Shaping a minibinder against a Roadblock/LAMTOR2 domain protein

The target was a Roadblock/LAMTOR2 domain-containing protein from Pseudolysinimonas, possibly a single domain of it. Its site consisted of an exposed strand and the helices beside it.

The target sequence: MVEAASTLLGEMKAAASSLSYAALLTDDGFDVARYPVKSDGERFAGMASSMQALGDAVAHELSIGDSEYIIIASGKGHVVQLRVPGQELVLSALFDNDATVGHALAVTRSFAQKAADLLA

The starting binder, 90 residues long: MSKKFPLIIVLAEDYTEEEAKKKMYELSDGSGVLVAFFPDGTLLIYAALGNAKNPTAEAEKRVKVKAEEITPAFLLKEIRKVIKKLKKKQ

Modelled complex:
Amino acid sequence: MVEAASTLLGEMKAAASSLSYAALLTDDGFDVARYPVKSDGERFAGMASSMQALGDAVAHELSIGDSEYIIIASGKGHVVQLRVPGQELVLSALFDNDATVGHALAVTRSFAQKAADLLA
Amino acid sequence: MSKKFPLIIVLAEDYTEEEAKKKMYELSDGSGVLVAFFPDGTLLIYAALGNAKNPTAEAEKRVKVKAEEITPAFLLKEIRKVIKKLKKKQ
Repeated sequence: MVEAASTLLGEMKAAASSLSYAALLTDDGFDVARYPVKSDGERFAGMASSMQALGDAVAHELSIGDSEYIIIASGKGHVVQLRVPGQELVLSALFDNDATVGHALAVTRSFAQKAADLLA
Repeated sequence: MSKKFPLIIVLAEDYTEEEAKKKMYELSDGSGVLVAFFPDGTLLIYAALGNAKNPTAEAEKRVKVKAEEITPAFLLKEIRKVIKKLKKKQ
């Protein structure tokens, strides 16, 4: 599982050269895999966990279930975060400015589905 | 109004408020929560319901903040205030 997930994130980088960092995280905020593999992911995982909790709280306040996606768009890069369909995992990805926010969302959505298929 | 509801945060170094809202509409189907932080320290919180062409309800709030004051708890508190305004317009 961890090895296959790490391979998948490497494929994500190959598909989107703007990818700077990615992580698959449990709902508890533990990373299952990350790219680059040897990176220190603790700060990013903490941020991703806090963002997911925020998005879920907003969705709950509106009585609409879970948040579909969370995006940070900035002048220096973008973060896109999605729940992996049918799994208790979150895919969170950091892109540099070479990607548009829309492209970053599309890539992340595609690889969240691939992760769902891998772990089904 | 059973649409998926994105949370969109924009660090708006190069954006006007109008551009930030347009970005939200482009990334959603016109429904969502936008949090935009501008270089002058303005934090815009904007919520909209409807579709991309015609939001049926919207509400917003502007707060002057320092970057270190922007925590998840702070954002949730402020978003709740905007959502309460939004619900009153329905």

The binder's first strand paired with the target's Y69, I71 and A73, while its second helix lay against the target's L54, A57, V58, E61 and L62. All structures and outcomes here were model predictions, unverified by experiment. Each variant made substitutions in the incumbent, the best binder up to that point.

With L to V at position 27, in the binder's first helix, the hold on the target was predicted to persist about unchanged. Valine kept leucine's backbone hydrogen bond to the target's Y69 and its contacts with I71 and V101, and added L105. Binder Y15 also reached target S74, but these additions did not displace the incumbent.

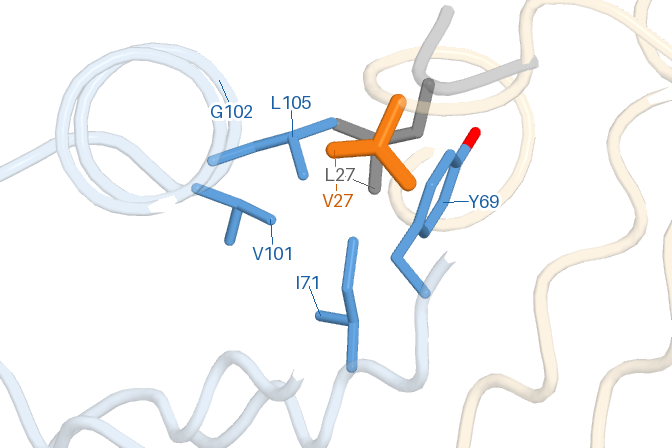
L to V at position 27 near target Y69, I71, V101 and L105, with the old side chain gray, the new one orange and target residues blue. Here and below, any dashes link polar atoms that lie close in one sampled model; a bond that most other predictions lack is treated as absent in the text.

The model placed F to Y at position 5, in the first strand, about level with the incumbent. Phenylalanine had touched the target's L62 and I64, whereas tyrosine touched only I64. The added hydroxyl apparently offered this greasy patch nothing, and the substitution was dropped.

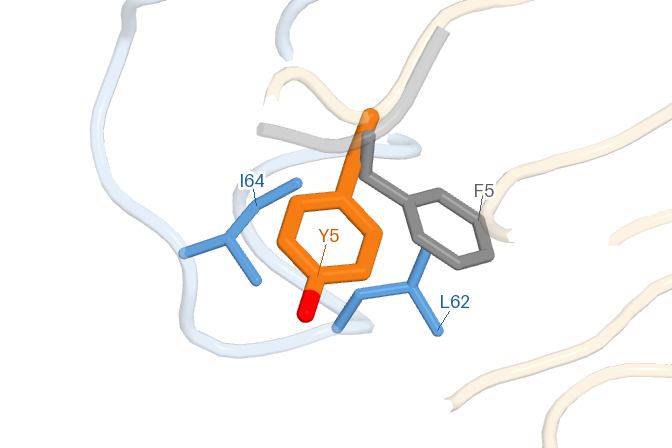
F to Y at position 5, beside target L62 and I64.

For P to S at position 6 with L to Y at position 27, predicted binding surpassed the incumbent's, and both were carried forward. Both positions kept their target partners, while binder F5 gained target V58, A59 and S67, and binder L11 lost target I72. Removing proline may have relaxed the strand, or the aromatic ring may have fitted I71 and V101 better. This variant could not separate the two.

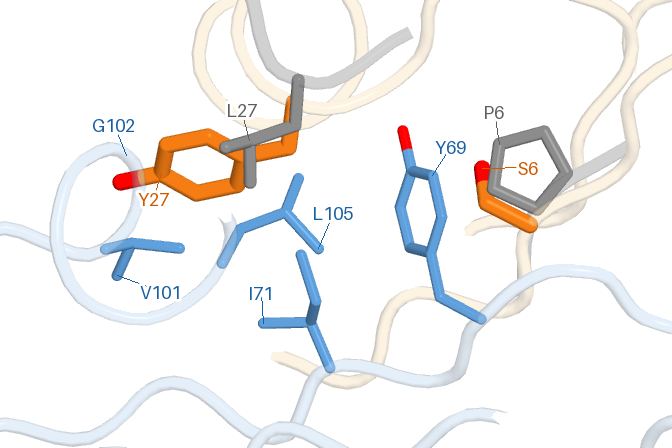
P to S at position 6 and L to Y at position 27, with target Y69, I71 and V101.

After K to R at position 4 and I to A at position 9, the binder was expected to bind more loosely. Arginine still touched the target's E68 but came near its like-charged R109. Alanine preserved the strand's hydrogen bonds but gave up isoleucine's hydrophobic contacts with target M51 and I72. Either could have been costly, and neither was kept.

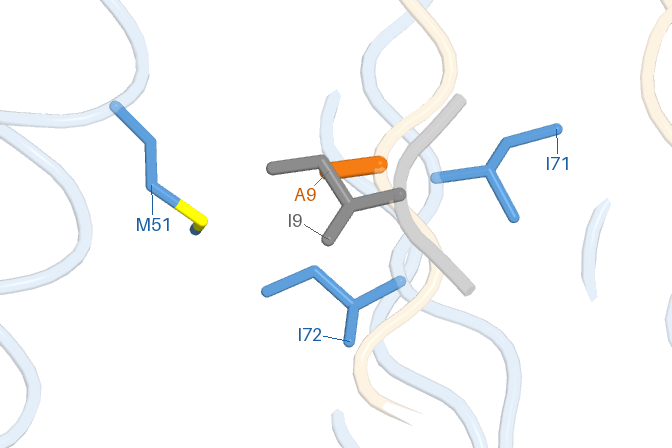
I to A at position 9, with target M51, I71 and I72.

When L to A at position 7, I to L at position 9 and V to L at position 33 were applied, the modelled interaction weakened. Alanine lost the target's L54 and I70 and a backbone bond to I71. Leucine at 9 lost its side-chain contacts and bonded to target I72 instead of A73, while binder L11 lost A73 and S74. Closer contact between binder L33 and target V58 apparently could not offset a disturbed strand pairing.

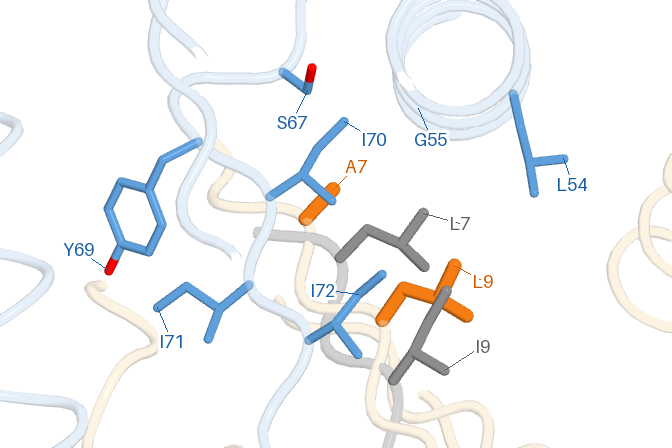
L to A at position 7 and I to L at position 9, with target L54 and Y69 through I72.

Computation put I to T at position 79, in the second helix, below the incumbent. Isoleucine had rested on the target's V58, but the smaller, more polar threonine only grazed V58 and L54. Binder L49, L75 and L76 each lost a contact too. Despite gains at binder I8 and I83, this suggested that the helix needed hydrophobic bulk here.

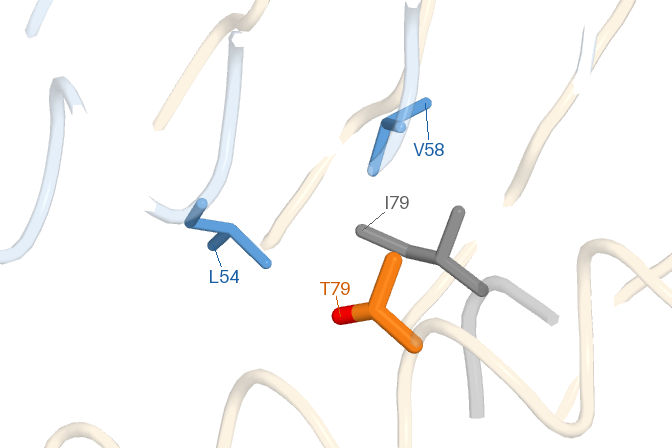
I to T at position 79, facing target L54 and V58.

With M to L at position 24, Y to I at position 25 and Y to K at position 46, predicted binding exceeded the incumbent's, and all three were adopted. None of these positions, in the first helix and third strand, touched the target consistently before or after. Yet binder I8 now met target I71, and binder D29 met target Y69. The benefit was presumably indirect, and no single substitution could be credited.

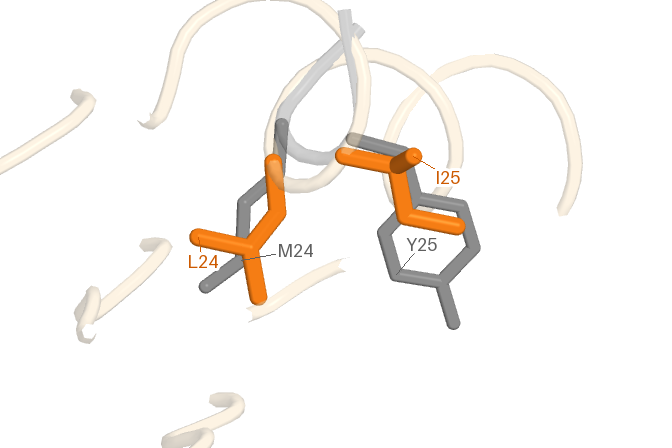
M to L at position 24 and Y to I at position 25, with no target residue close enough to draw.

After I to M at position 83, in the second helix, the binder likely bound much as before. Methionine kept the target's L62 but let go of E61, and binder K87 lost its hydrogen bond to that residue's backbone. These contacts seemed to have some slack, and the incumbent stayed.

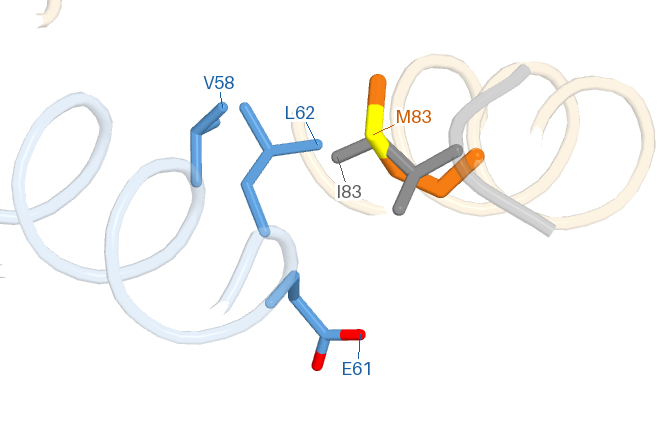
I to M at position 83, near target V58, E61 and L62.

When I to S at position 9, V to F at position 10 and L to Y at position 11 were combined, the predicted grip weakened sharply. Serine kept the backbone bonds but lost the target's M51 and I72. Phenylalanine leaned more firmly on target A73, while tyrosine lost leucine's backbone bond to A73 and its contact with S74. Binder D29 also left target Y69. The strand probably suffered from losing both hydrophobic cover and pairing.

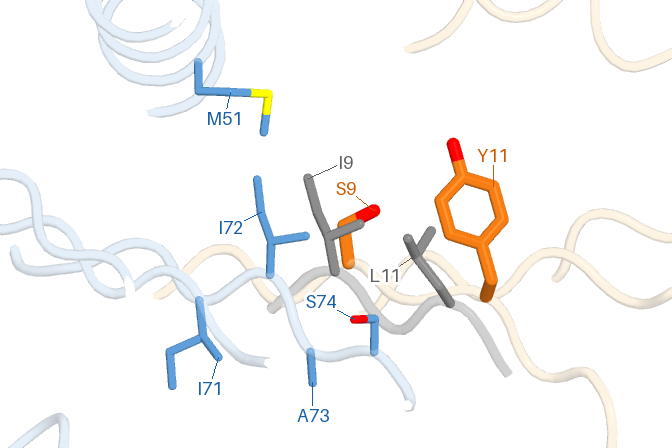
I to S at position 9 and L to Y at position 11, with target M51, I72, A73 and S74.

The model ranked L to E at position 7, I to K at position 9 and D to M at position 29 far below the incumbent. It found no reliable binding arrangement, so the new contacts were unknown. Charges had replaced side chains that covered the target's M51, L54, I70 and I72, and burying charge is expensive. Methionine also could not reproduce aspartate's salt bridge to target R109.

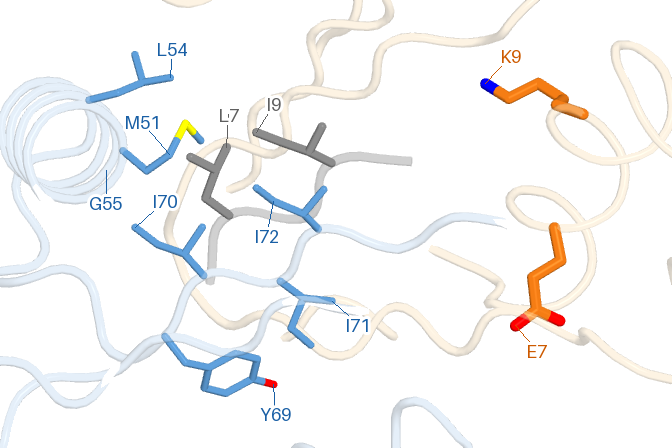
L to E at position 7 and I to K at position 9, laid onto the earlier design's pose, with target M51, L54, I70 and I72.

For L to M at position 24 with Y to L at position 27, computed binding trailed the incumbent's by a wide margin. Both restored starting residues. Position 24 stayed off the interface, and leucine kept tyrosine's target partners. However, binder I8 lost target I71 and binder D29 lost target Y69, although binder L11 regained I72. One or both replaced residues may have helped position their neighbors.

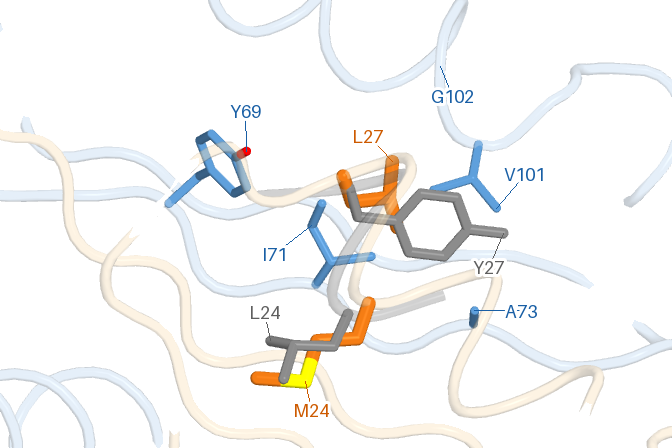
L to M at position 24 and Y to L at position 27, with target Y69, I71 and V101.

After V to G at position 63, in the fourth strand, the binder was predicted to bind tighter, and this variant became the incumbent. Neither residue made lasting contact with the target, so the contacts did not explain the gain.

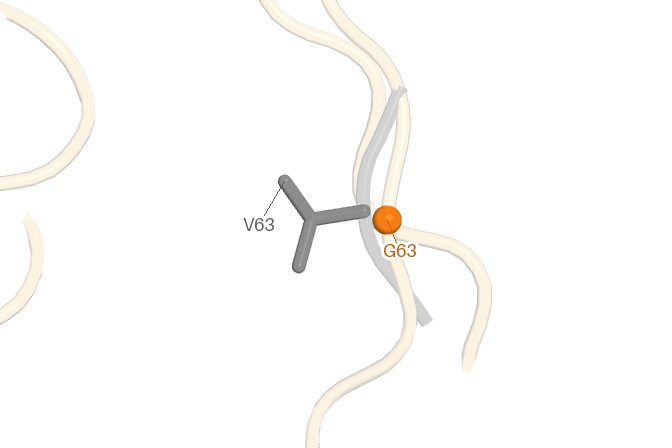
V to G at position 63, with no target residue near enough to draw.

When K to R at position 4, Y to I at position 27 and D to E at position 29 were applied, the modelled association weakened greatly. Arginine formed a salt bridge with the target's E68 but again approached R109. Glutamate kept the bridge to R109 and avoided the like-charged E68, and isoleucine retained tyrosine's partners while resting on Y69 too. Binder I8 and V33, however, lost target I71 and V58. Tidier charge pairing did not rescue the combination.

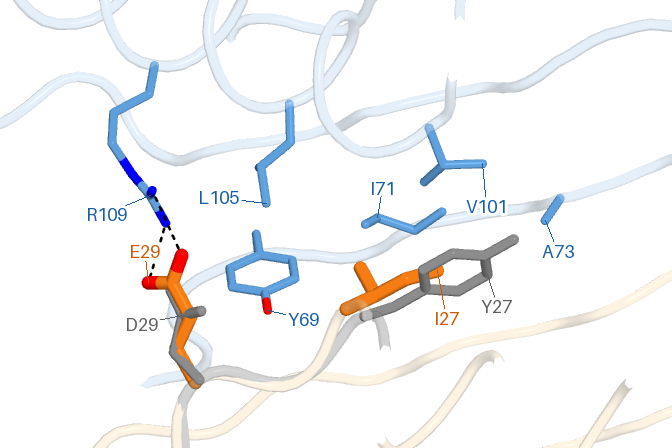
Y to I at position 27 and D to E at position 29, with target Y69, I71, V101 and R109.

The prediction for Y to L at position 27, on its own, fell far below the incumbent. Leucine still bonded to the target's Y69 and touched I71 and V101, and binder S6, L11 and D14 even gained contacts. The contacts thus gave no explanation, but this variant isolated tyrosine's value. Its broad ring plausibly fitted this surface better than either leucine or the earlier valine, which had only matched leucine.

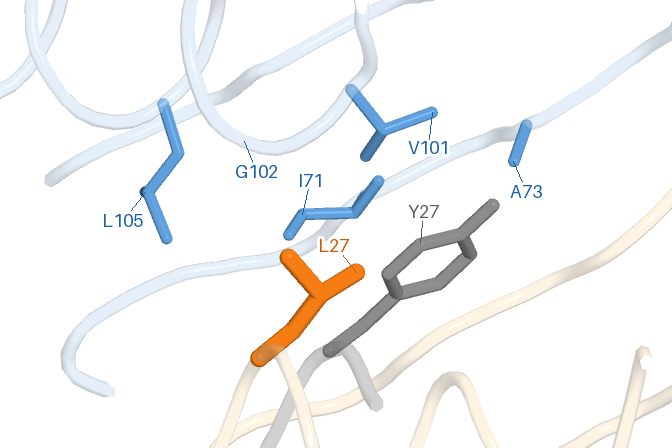
Y to L at position 27, with target I71, V101 and L105.

With K to M at position 3, in the opening loop, predicted binding lagged far behind the incumbent's. Both residues only brushed the target's I64. Elsewhere, binder D29 lost its salt bridge to target R109, along with its unfavorable closeness to E68. The lost bridge may have contributed, though the local contacts did not account for so large a drop.

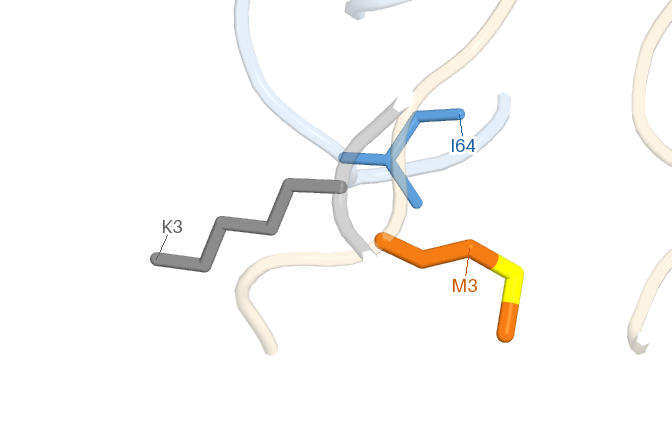
K to M at position 3, beside target I64.

After Y to E at position 27 and K to T at position 87, the binder was expected to bind far more loosely. Glutamate kept the target's Y69 and V101 but lost I71, as did binder I8. Threonine lost lysine's hydrogen bond to the backbone of target E61. Since that bond had vanished earlier at little cost, a charge replacing the ring seemed the likelier cause, though this was not isolated.

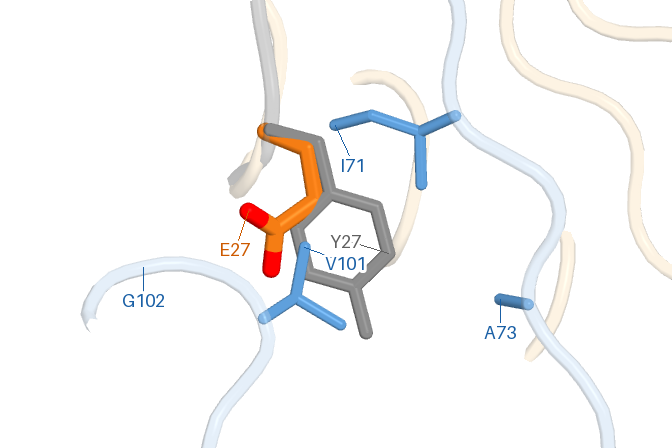
Y to E at position 27, with target I71, A73 and V101.

The best design overall was therefore the variant that introduced G63, also carrying S6, L24, I25, Y27 and K46. It ranked far above the start in the predictions, with a confidently modelled interface.

Its sequence: MSKKFSLIIVLAEDYTEEEAKKKLIEYSDGSGVLVAFFPDGTLLIKAALGNAKNPTAEAEKRGKVKAEEITPAFLLKEIRKVIKKLKKKQ

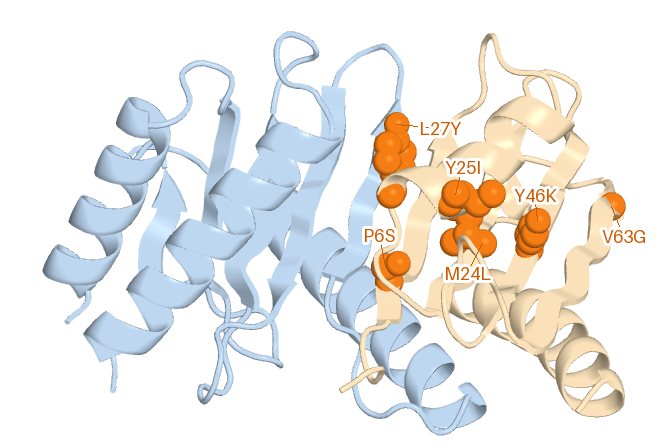
The whole final complex, with the target pale blue, the binder pale orange and side chains that differ from the start as orange spheres.

The predictions favored a binder strand paired with the target's Y69, I71 and A73, with hydrophobic side chains alongside: L7 on target L54 and I70, I9 on M51 and I72, and L11 on S74. At binder position 5, phenylalanine and tyrosine did about equally well. The second helix favored hydrophobic bulk at 79 against target V58, flanked by binder L75 and L76, while 83 accepted isoleucine or methionine. Position 27 clearly favored tyrosine over leucine against target I71 and V101. The best design also paired binder D29 with target R109 and binder R80 with target E61, though neither residue was tested alone.

The predictions argued against small or charged side chains at binder positions 7 and 9, threonine at 79, losing the ring at 27, methionine at 3 and, less certainly, arginine at 4. They also favored some substitutions away from the interface, so contacts alone were an incomplete guide to what this target wanted.